Tuning a minibinder against a response regulator domain

Target, a response regulatory domain-containing protein from Pseudomonadota: MMSPKKKILVIDDDEAVFGFLHIKIGYLYELVTTTEPELALDLAVSEAPDLVLCDIDMPGKSGGDLAVEFLECEALRHIPFAYLTSFVSPQEVRDLRGNVGGRRGLAKTTQAPEMIQIIEQLLH

Starting binder, 72 residues: QSLFGKLSPAQKEVILDIFKKKNPALIDSLLQDFAGDPKLFGRGMEDAVRKSKYFSEAEKERLIAAIKEAFQ

Here is the predicted structure of the unmutated complex.
């Protein structure tokens, strides 16, 4: 039996993003998903993901709000947290040295090889 | 330029049926990753549909059949 895949919690109000990500990287990672940011902390506690990818601009509770909540929770603050965004291209993220909105970012349109490299960097 | 625009009508319908509301840049990025290999792309979509918690079991059966027909 192969070792379990690394687990990524994906938070985005658009469920189409989950299908998109599953097709790009689902063969390498287990994706745990929610369209409801208010459920994110409970899911993170129960699922114990190795990485959180969170959309920035969601109705109600923003990705920035969640980033603060994760940092303030002792059980969760060790988990890498990065933004997954449609606001910038992969080149714009690289121009920003990977920093989007004050945190590590990943463009949704990033081609799979680069996306995997960034995720692997975040997991280490 | 759009890789989506070069697909057959049947292939476009399957993609739109799965992704519902479309961001063309996301769809083109996905198609670029598969380098125009319709069999590999189709298998990826089938797996994503099977694992989705956002489709009913009846929708999954219909979508998987449509993928197989359009992207063999």
């Amino acid at each position: 039996m192969m070792s379990p895949k690394k687990k990524i919690l994906v938070i985005d109000d658009d469920e189409a993003v989950f299908g998109f990500l599953h097709i790009k990287i689902g063969y390498l990672y287990e994706l745990v998903t929610t369209t409801e940011p208010e459920l994110a902390l409970d899911l993170a506690v129960s699922e114990a993901p190795d990485l959180v990818l969170c959309d920035i601009d969601m109705p109600g509770k923003s990705g920035g709000d969640l980033a603060v909540e994760f940092l303030e929770c002792e059980a969760l603050r060790h988990i890498p947290f990065a933004y997954l965004t449609s606001f910038v291209s992969p080149q714009e993220v690289r121009d920003l040295r990977g920093n989007v909105g004050g945190r590590r970012g990943l463009a949704k349109t990033t081609q799979a090889p680069e996306m995997i490299q960034i995720i692997e960097q975040l997991l280490h | 330029q759009s890789l989506f625009g070069k697909l057959s009508p049947a292939q476009k319908e399957v993609i739109l049926d799965i992704f519902k509301k479309k961001n063309p840049a996301l769809i083109d990025s996905l198609l670029q990753d598969f380098a125009g290999d319709p069999k590999l792309f189709g298998r990826g979509m089938e797996d994503a549909v099977r694992k989705s918690k956002y489709f009913s079991e009846a929708e999954k059966e219909r979508l998987i059949a449509a993928i197989k027909e359009a992207f063999q």

The site centered on the target helix bearing Phe20, His22, Ile23 and Lys24, flanked by Thr33 to Thr35 and by the stretch from Lys108 to Pro113. The binder faced it mainly with its second and third helices. All structures and outcomes here were predicted by computer, and none was tested in the lab. Each mutant was built on the running best, initially the starting binder, and compared with it.

The first mutant, Lys21Gln/Leu30Tyr, was predicted to weaken binding greatly and was dropped. Binder Lys21 had no stable contact, while Leu30 had nestled against the target's Phe20, Ile23 and Lys24. The mutant could not be placed reliably on the target. A bulky tyrosine may have crowded that spot, though the substitutions were not tested separately.

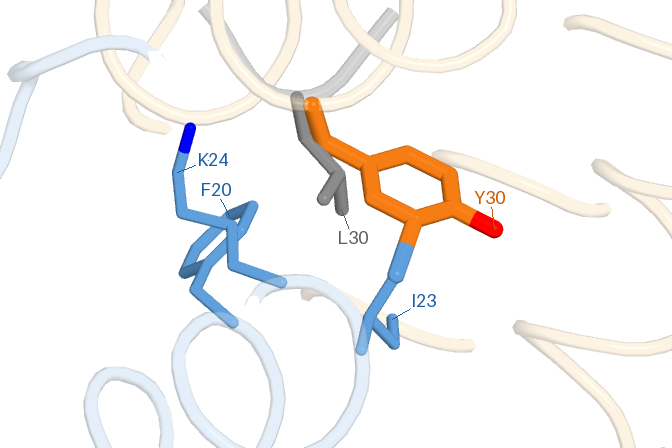
Leu30Tyr beside target Phe20, Ile23 and Lys24, with the old side chain in gray, the new one in orange and target residues in blue. In every panel, a dashed line is a polar contact in that particular model; some don't hold up in repeat predictions, and the text doesn't count them.

Leu26Met/Leu30Val brought a predicted gain and became the running best. In the second helix, Met26 kept leucine's contacts with target Phe20 and Lys108 but let go of Thr109, while Val30 touched the same residues as Leu30. Binder Met45 and Asp47 also lost contacts, so the gain had no obvious source. Flexible methionine may simply have fitted better against the phenylalanine ring.

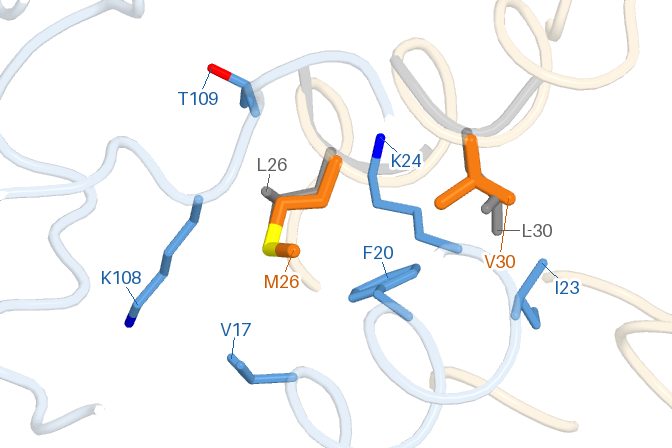
Leu26Met/Leu30Val with target Phe20, Ile23, Lys24, Lys108 and Thr109.

With Lys22Tyr, predicted affinity decreased, and the lysine stayed. This binder loop residue had formed a salt bridge with target Asp14, whereas tyrosine found no lasting partner. Binder Lys21 took over the bridge, but Val30 slipped off target Ile23 and Asp33 off target Gln111. The ring apparently offered nothing to offset those losses.

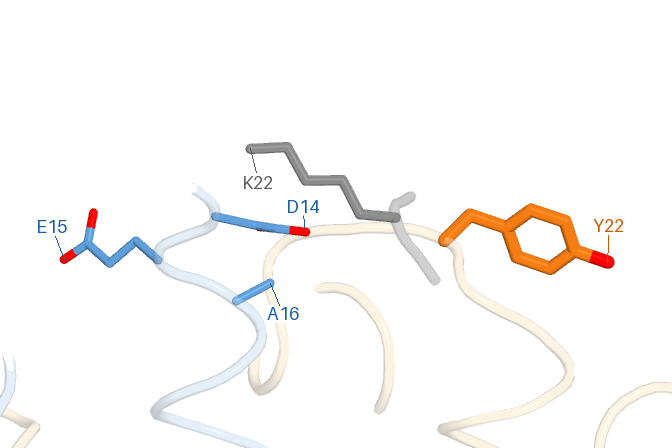
Lys22Tyr near target Asp14, Glu15 and Ala16.

Gly44Leu was predicted to strengthen binding greatly and was carried forward. Glycine, in the third helix, had only grazed target Ile23; leucine rested against it. Binder Phe41 also reached Ile23 and Phe34 reached target Lys24, although Ala48 and Phe19 gave up some contacts. Leucine probably filled a hydrophobic gap, and it also favors a helix more than glycine does.

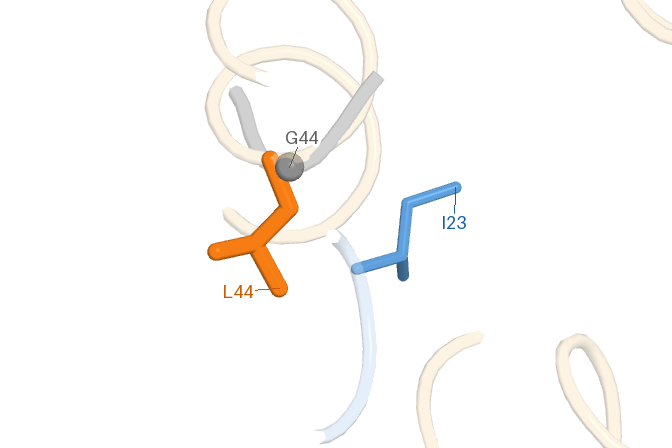
Gly44Leu next to target Ile23.

Ala48Ile, one turn along that helix, gave a large predicted loss and was discarded. Alanine had sat against target His22, and with isoleucine no dependable binding arrangement emerged. The helix probably lay too close to the target here to admit a larger, branched side chain.

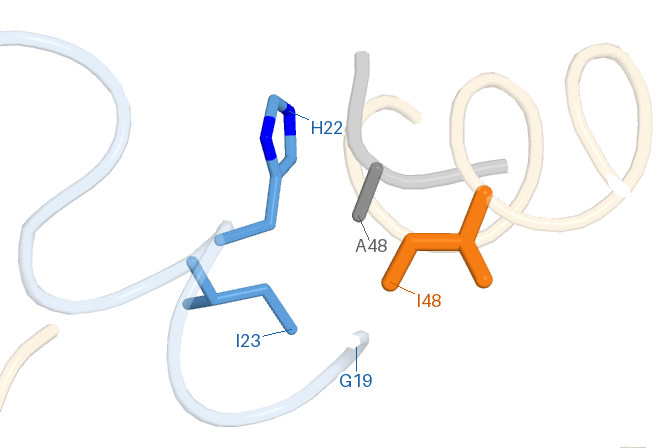
Ala48Ile with target Gly19, His22 and Ile23.

Asp33Pro/Tyr54Lys scored far below the running best and was rejected, its position on the target uncertain. Binder Asp33 had made a salt bridge with target Lys24 and a hydrogen bond to the Ala112 backbone. Binder Tyr54 had lain against target Glu15, Phe18 and Thr35 and hydrogen-bonded to Thr33. Proline removed a charge and could have bent the helix, while lysine removed an aromatic surface; either might have done the damage.

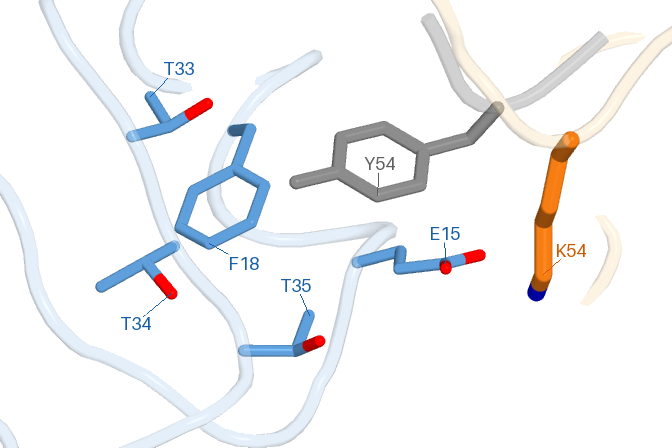
Tyr54Lys with target Glu15, Phe18 and Thr33 to Thr35.

For Gly5Asp/Lys22Leu, the modelled interaction got stronger, making this the new running best. Binder position 5 had no persistent contact before or after. Lys22 had by now lost its steady bridge, and leucine settled against target Ala16, Val17 and Phe20, though a few contacts faded elsewhere. That nonpolar patch, which tyrosine had failed to engage, was the likeliest source of the gain, but Leu22 was never tested alone.

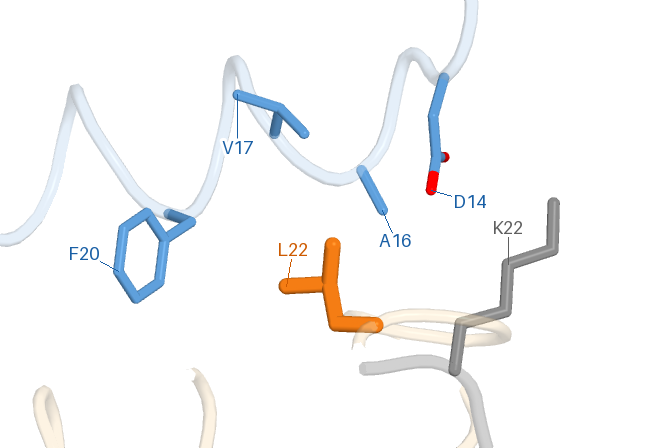
Lys22Leu with target Asp14, Ala16, Val17 and Phe20.

Val30Leu left predicted affinity essentially unchanged, and valine was retained. Both side chains touched target Phe20, Ile23 and Lys24, and a new hydrogen bond from binder Gln32 to target Gln111 brought no evident benefit. This hinted that Met26 had driven the earlier paired gain, although the binder had changed since then.

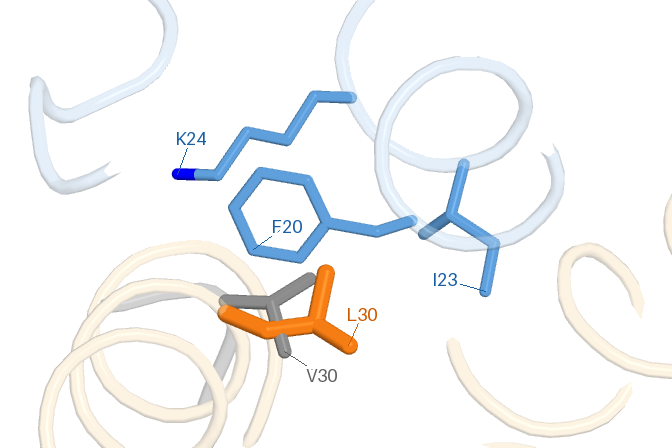
Val30Leu against target Phe20, Ile23 and Lys24.

Ile18Val/Tyr54Asp was predicted to weaken binding and was set aside. Binder Ile18 had only brushed target Ala16, and valine made no steady contact. Asp54 kept Glu15 but lost the target's Phe18, Thr35 and Thr33, and binder Lys53 lost its hydrogen bond to the Thr33 backbone. Trading a broad ring for a short acid beside a glutamate probably accounted for much of the loss.

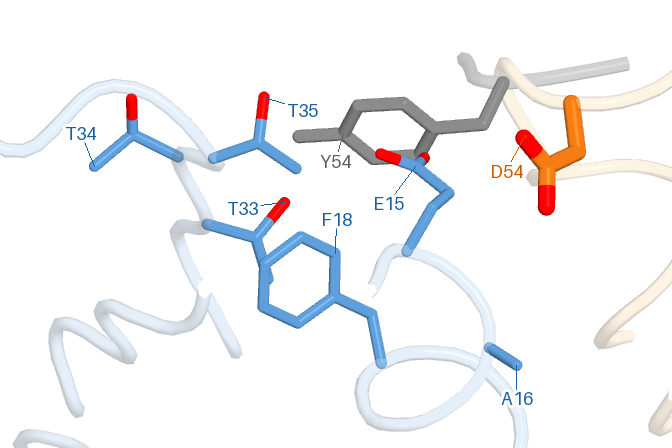
Tyr54Asp with target Glu15, Phe18 and Thr33 to Thr35.

Lys6Gln/Val30Leu scored level with the running best and was not kept. Neither residue at binder position 6 engaged the target, and Leu30 reproduced valine's contacts. Binder Phe34 gained a contact with target Lys24, while Ser29 lost a backbone hydrogen bond to target Gln111.

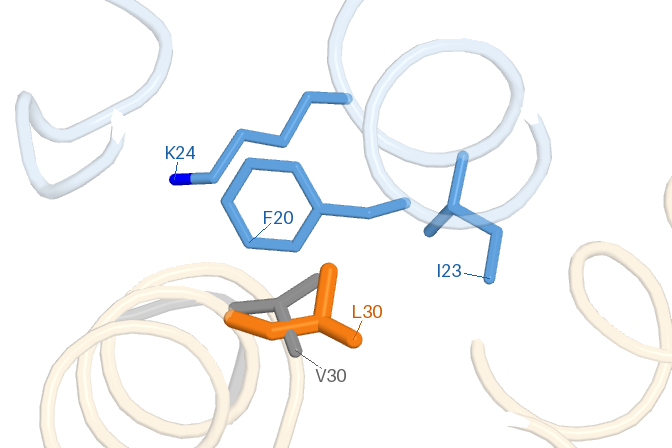
Val30Leu and the neighboring target residues Phe20, Ile23 and Lys24.

Phe19Tyr/Asp33Glu produced a large predicted loss and went no further, with no trustworthy model of the complex. Binder Phe19, in the first helix, had leaned on target Phe20 and Ile23, where an added hydroxyl might have been buried without a partner. Glutamate preserved the charge of binder Asp33, but its extra length could have spoiled the fit between target Lys24 and Ala112. Either seemingly mild change could have been responsible.

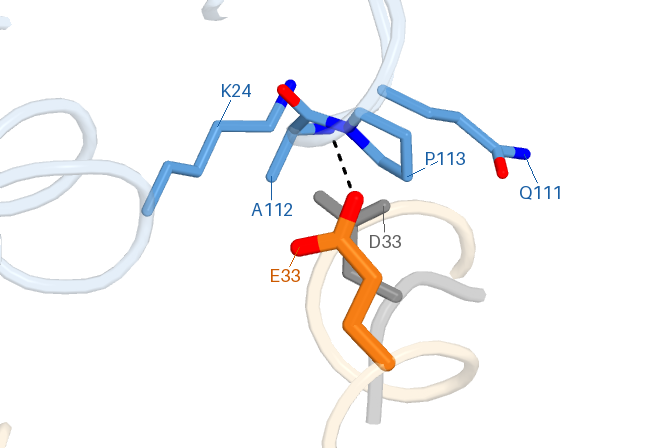
Asp33Glu with target Lys24, Gln111, Ala112 and Pro113.

With Asp33Pro/Leu44Asn, predicted affinity fell steeply, and the running best stood. The mutant had no convincing placement. Proline again removed the acid that paired with target Lys24, and asparagine put a polar amide where leucine had covered target Ile23. Both were plausible causes.

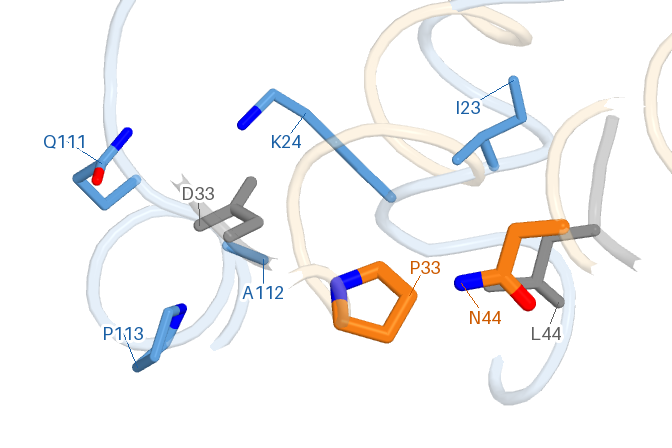
Asp33Pro/Leu44Asn overlaid on the earlier design's pose, with target Ile23, Lys24, Gln111 and Ala112.

Phe19Ala/Leu22Phe scored far below the running best and was also dropped, lacking a reliable docked structure. Alanine removed the binder ring that had met target Phe20 and Ile23, while phenylalanine added bulk where leucine had fitted against target Ala16, Val17 and Phe20. A cavity, crowding or both may have resulted.

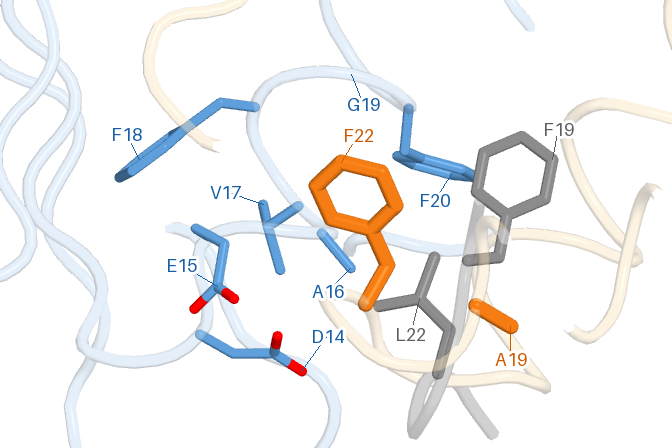
Phe19Ala/Leu22Phe overlaid on the earlier design's pose, with target residues Asp14 to Phe20.

Leu44Met made the modelled interaction much weaker, so leucine remained. Methionine still lay against target Ile23, and the contacts did not explain the drop. Since glycine had also fared much worse here, leucine's branched shape may have mattered as well as its hydrophobicity.

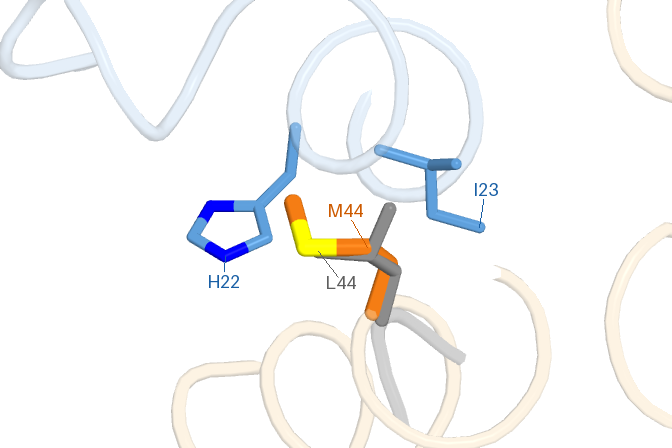
Leu44Met beside target His22 and Ile23.

Val30Leu/Arg43Glu made no appreciable difference to predicted binding and was passed over. Leu30 touched the usual target residues. Binder position 43, in the third helix, had no stable partner with either charge, which probably explained why the reversal was tolerated.

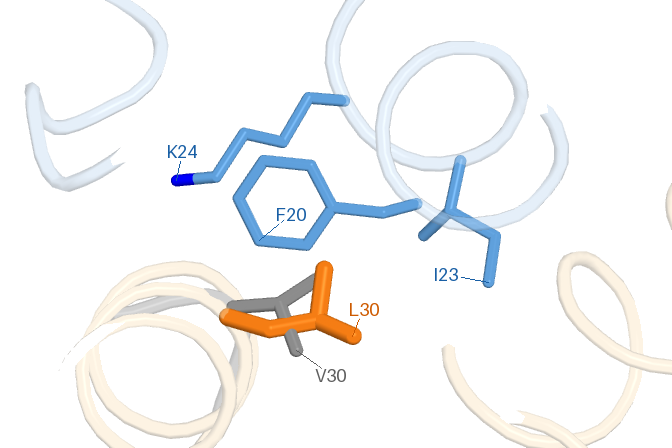
Val30Leu with target Phe20, Ile23 and Lys24.

Asn23Ser/Val30Leu scored about the same as the running best, which stayed in place. The binder's loop residue Asn23 had only skimmed target Ser86, so serine had little to lose. Leu30 again matched valine's contacts, and binder Phe19 picked up target Gly19 to no clear effect.

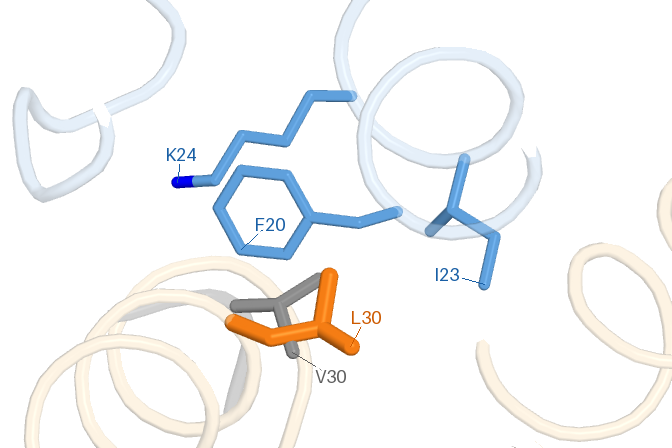
Val30Leu facing target Phe20, Ile23 and Lys24.

For Val30Leu/Phe41Leu, predicted affinity held steady, and neither substitution was adopted. Binder Phe41 had pressed against target Ile23, which the smaller leucine hardly reached, while Leu30 kept valine's partners and Gln32 gained a hydrogen bond to target Gln111. The ring at 41 seemed dispensable, at least alongside Leu30.

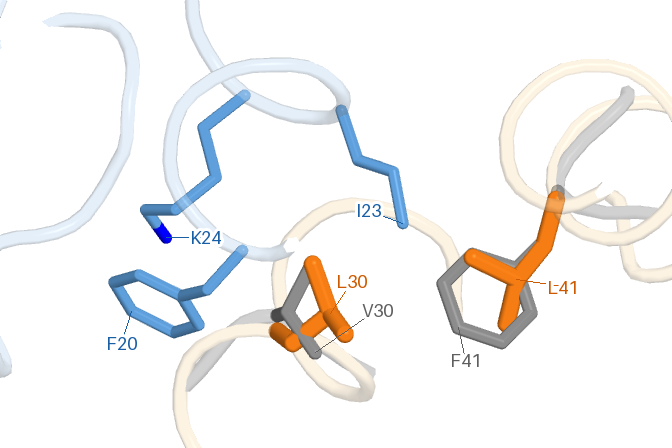
Val30Leu/Phe41Leu around target Phe20, Ile23 and Lys24.

Val30Leu/Glu59Lys yielded neither a predicted gain nor a loss and was not carried forward. Binder position 59, in the fourth helix, held no contact with the target as either acid or base, and Leu30 behaved as before.

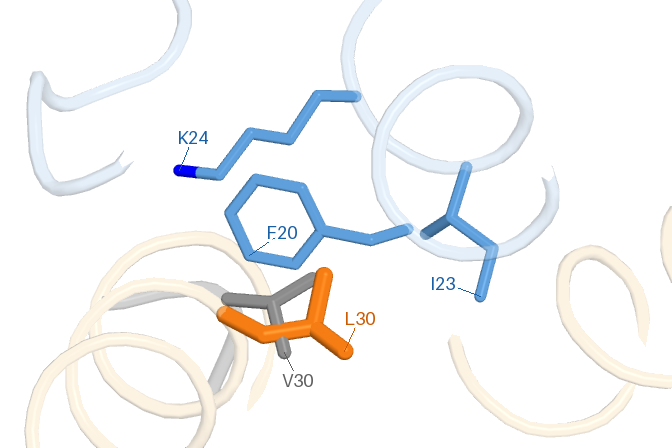
Val30Leu alongside target Phe20, Ile23 and Lys24.

Val30Tyr/Phe41Leu was predicted to weaken binding sharply and was rejected, with no credible bound arrangement. Because Leu41 had been tolerated alongside Leu30, suspicion fell on the tyrosine. As in the first mutant, its ring was probably too large for the space bordered by target Phe20, Ile23 and Lys24.

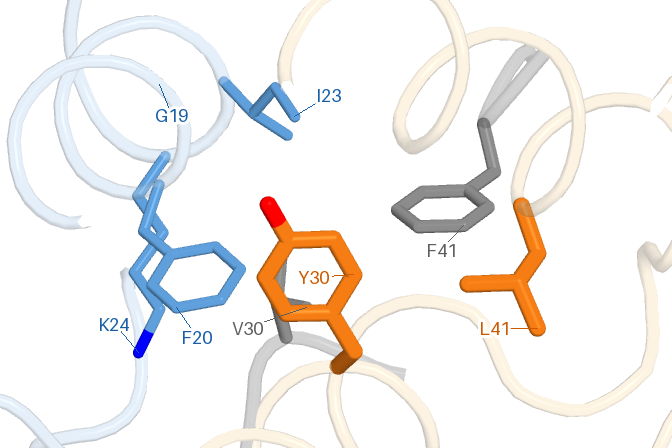
Val30Tyr/Phe41Leu with target Gly19, Phe20, Ile23 and Lys24.

The best design overall carried Gly5Asp/Lys22Leu/Leu26Met/Leu30Val/Gly44Leu. It scored far above the starting binder in predicted binding, and its interface was modelled with confidence.

Final binder: QSLFDKLSPAQKEVILDIFKKLNPAMIDSVLQDFAGDPKLFGRLMEDAVRKSKYFSEAEKERLIAAIKEAFQ

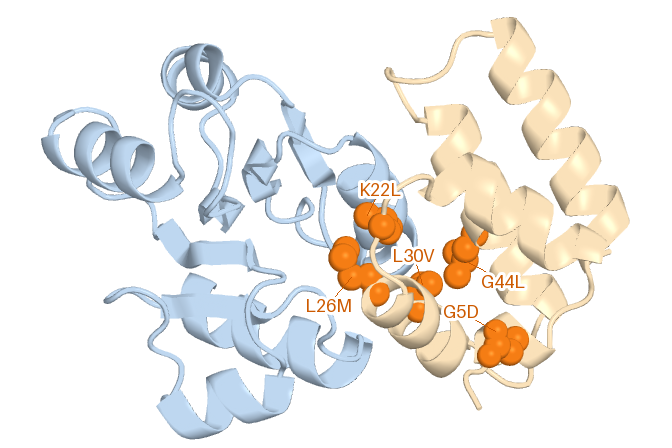
The final complex, with the target in pale blue, the binder in pale orange and the side chains that differ from the start as orange spheres.

The predictions favored close-fitting hydrophobic cover over target Phe20 and Ile23. Leucine at binder position 44 had the clearest support, far outscoring both glycine and methionine. Position 30 accepted valine or leucine, and position 48 favored alanine over isoleucine. Phe19, Leu22 and Met26 clustered around target Phe20, though the case for each rested on paired substitutions. Binder Phe34, Phe41 and Met45 completed the cover on Ile23.

Around that core, the favored design kept binder Asp33 as a short acid paired with target Lys24, and Tyr54 as an aromatic hydrogen-bonding partner near target Phe18 and Thr33. Binder Ser29, Asp47 and Lys53 added hydrogen bonds but were never varied. The predictions argued against aromatic rings at binder positions 22 and 30, extra bulk at 48 and a polar residue at 44, and every mutant that replaced Phe19, Asp33 or Tyr54 lost ground, always with a second substitution present. The changes tried at binder positions 6, 23, 43 and 59, which had little or no contact with the target, made no appreciable predicted difference.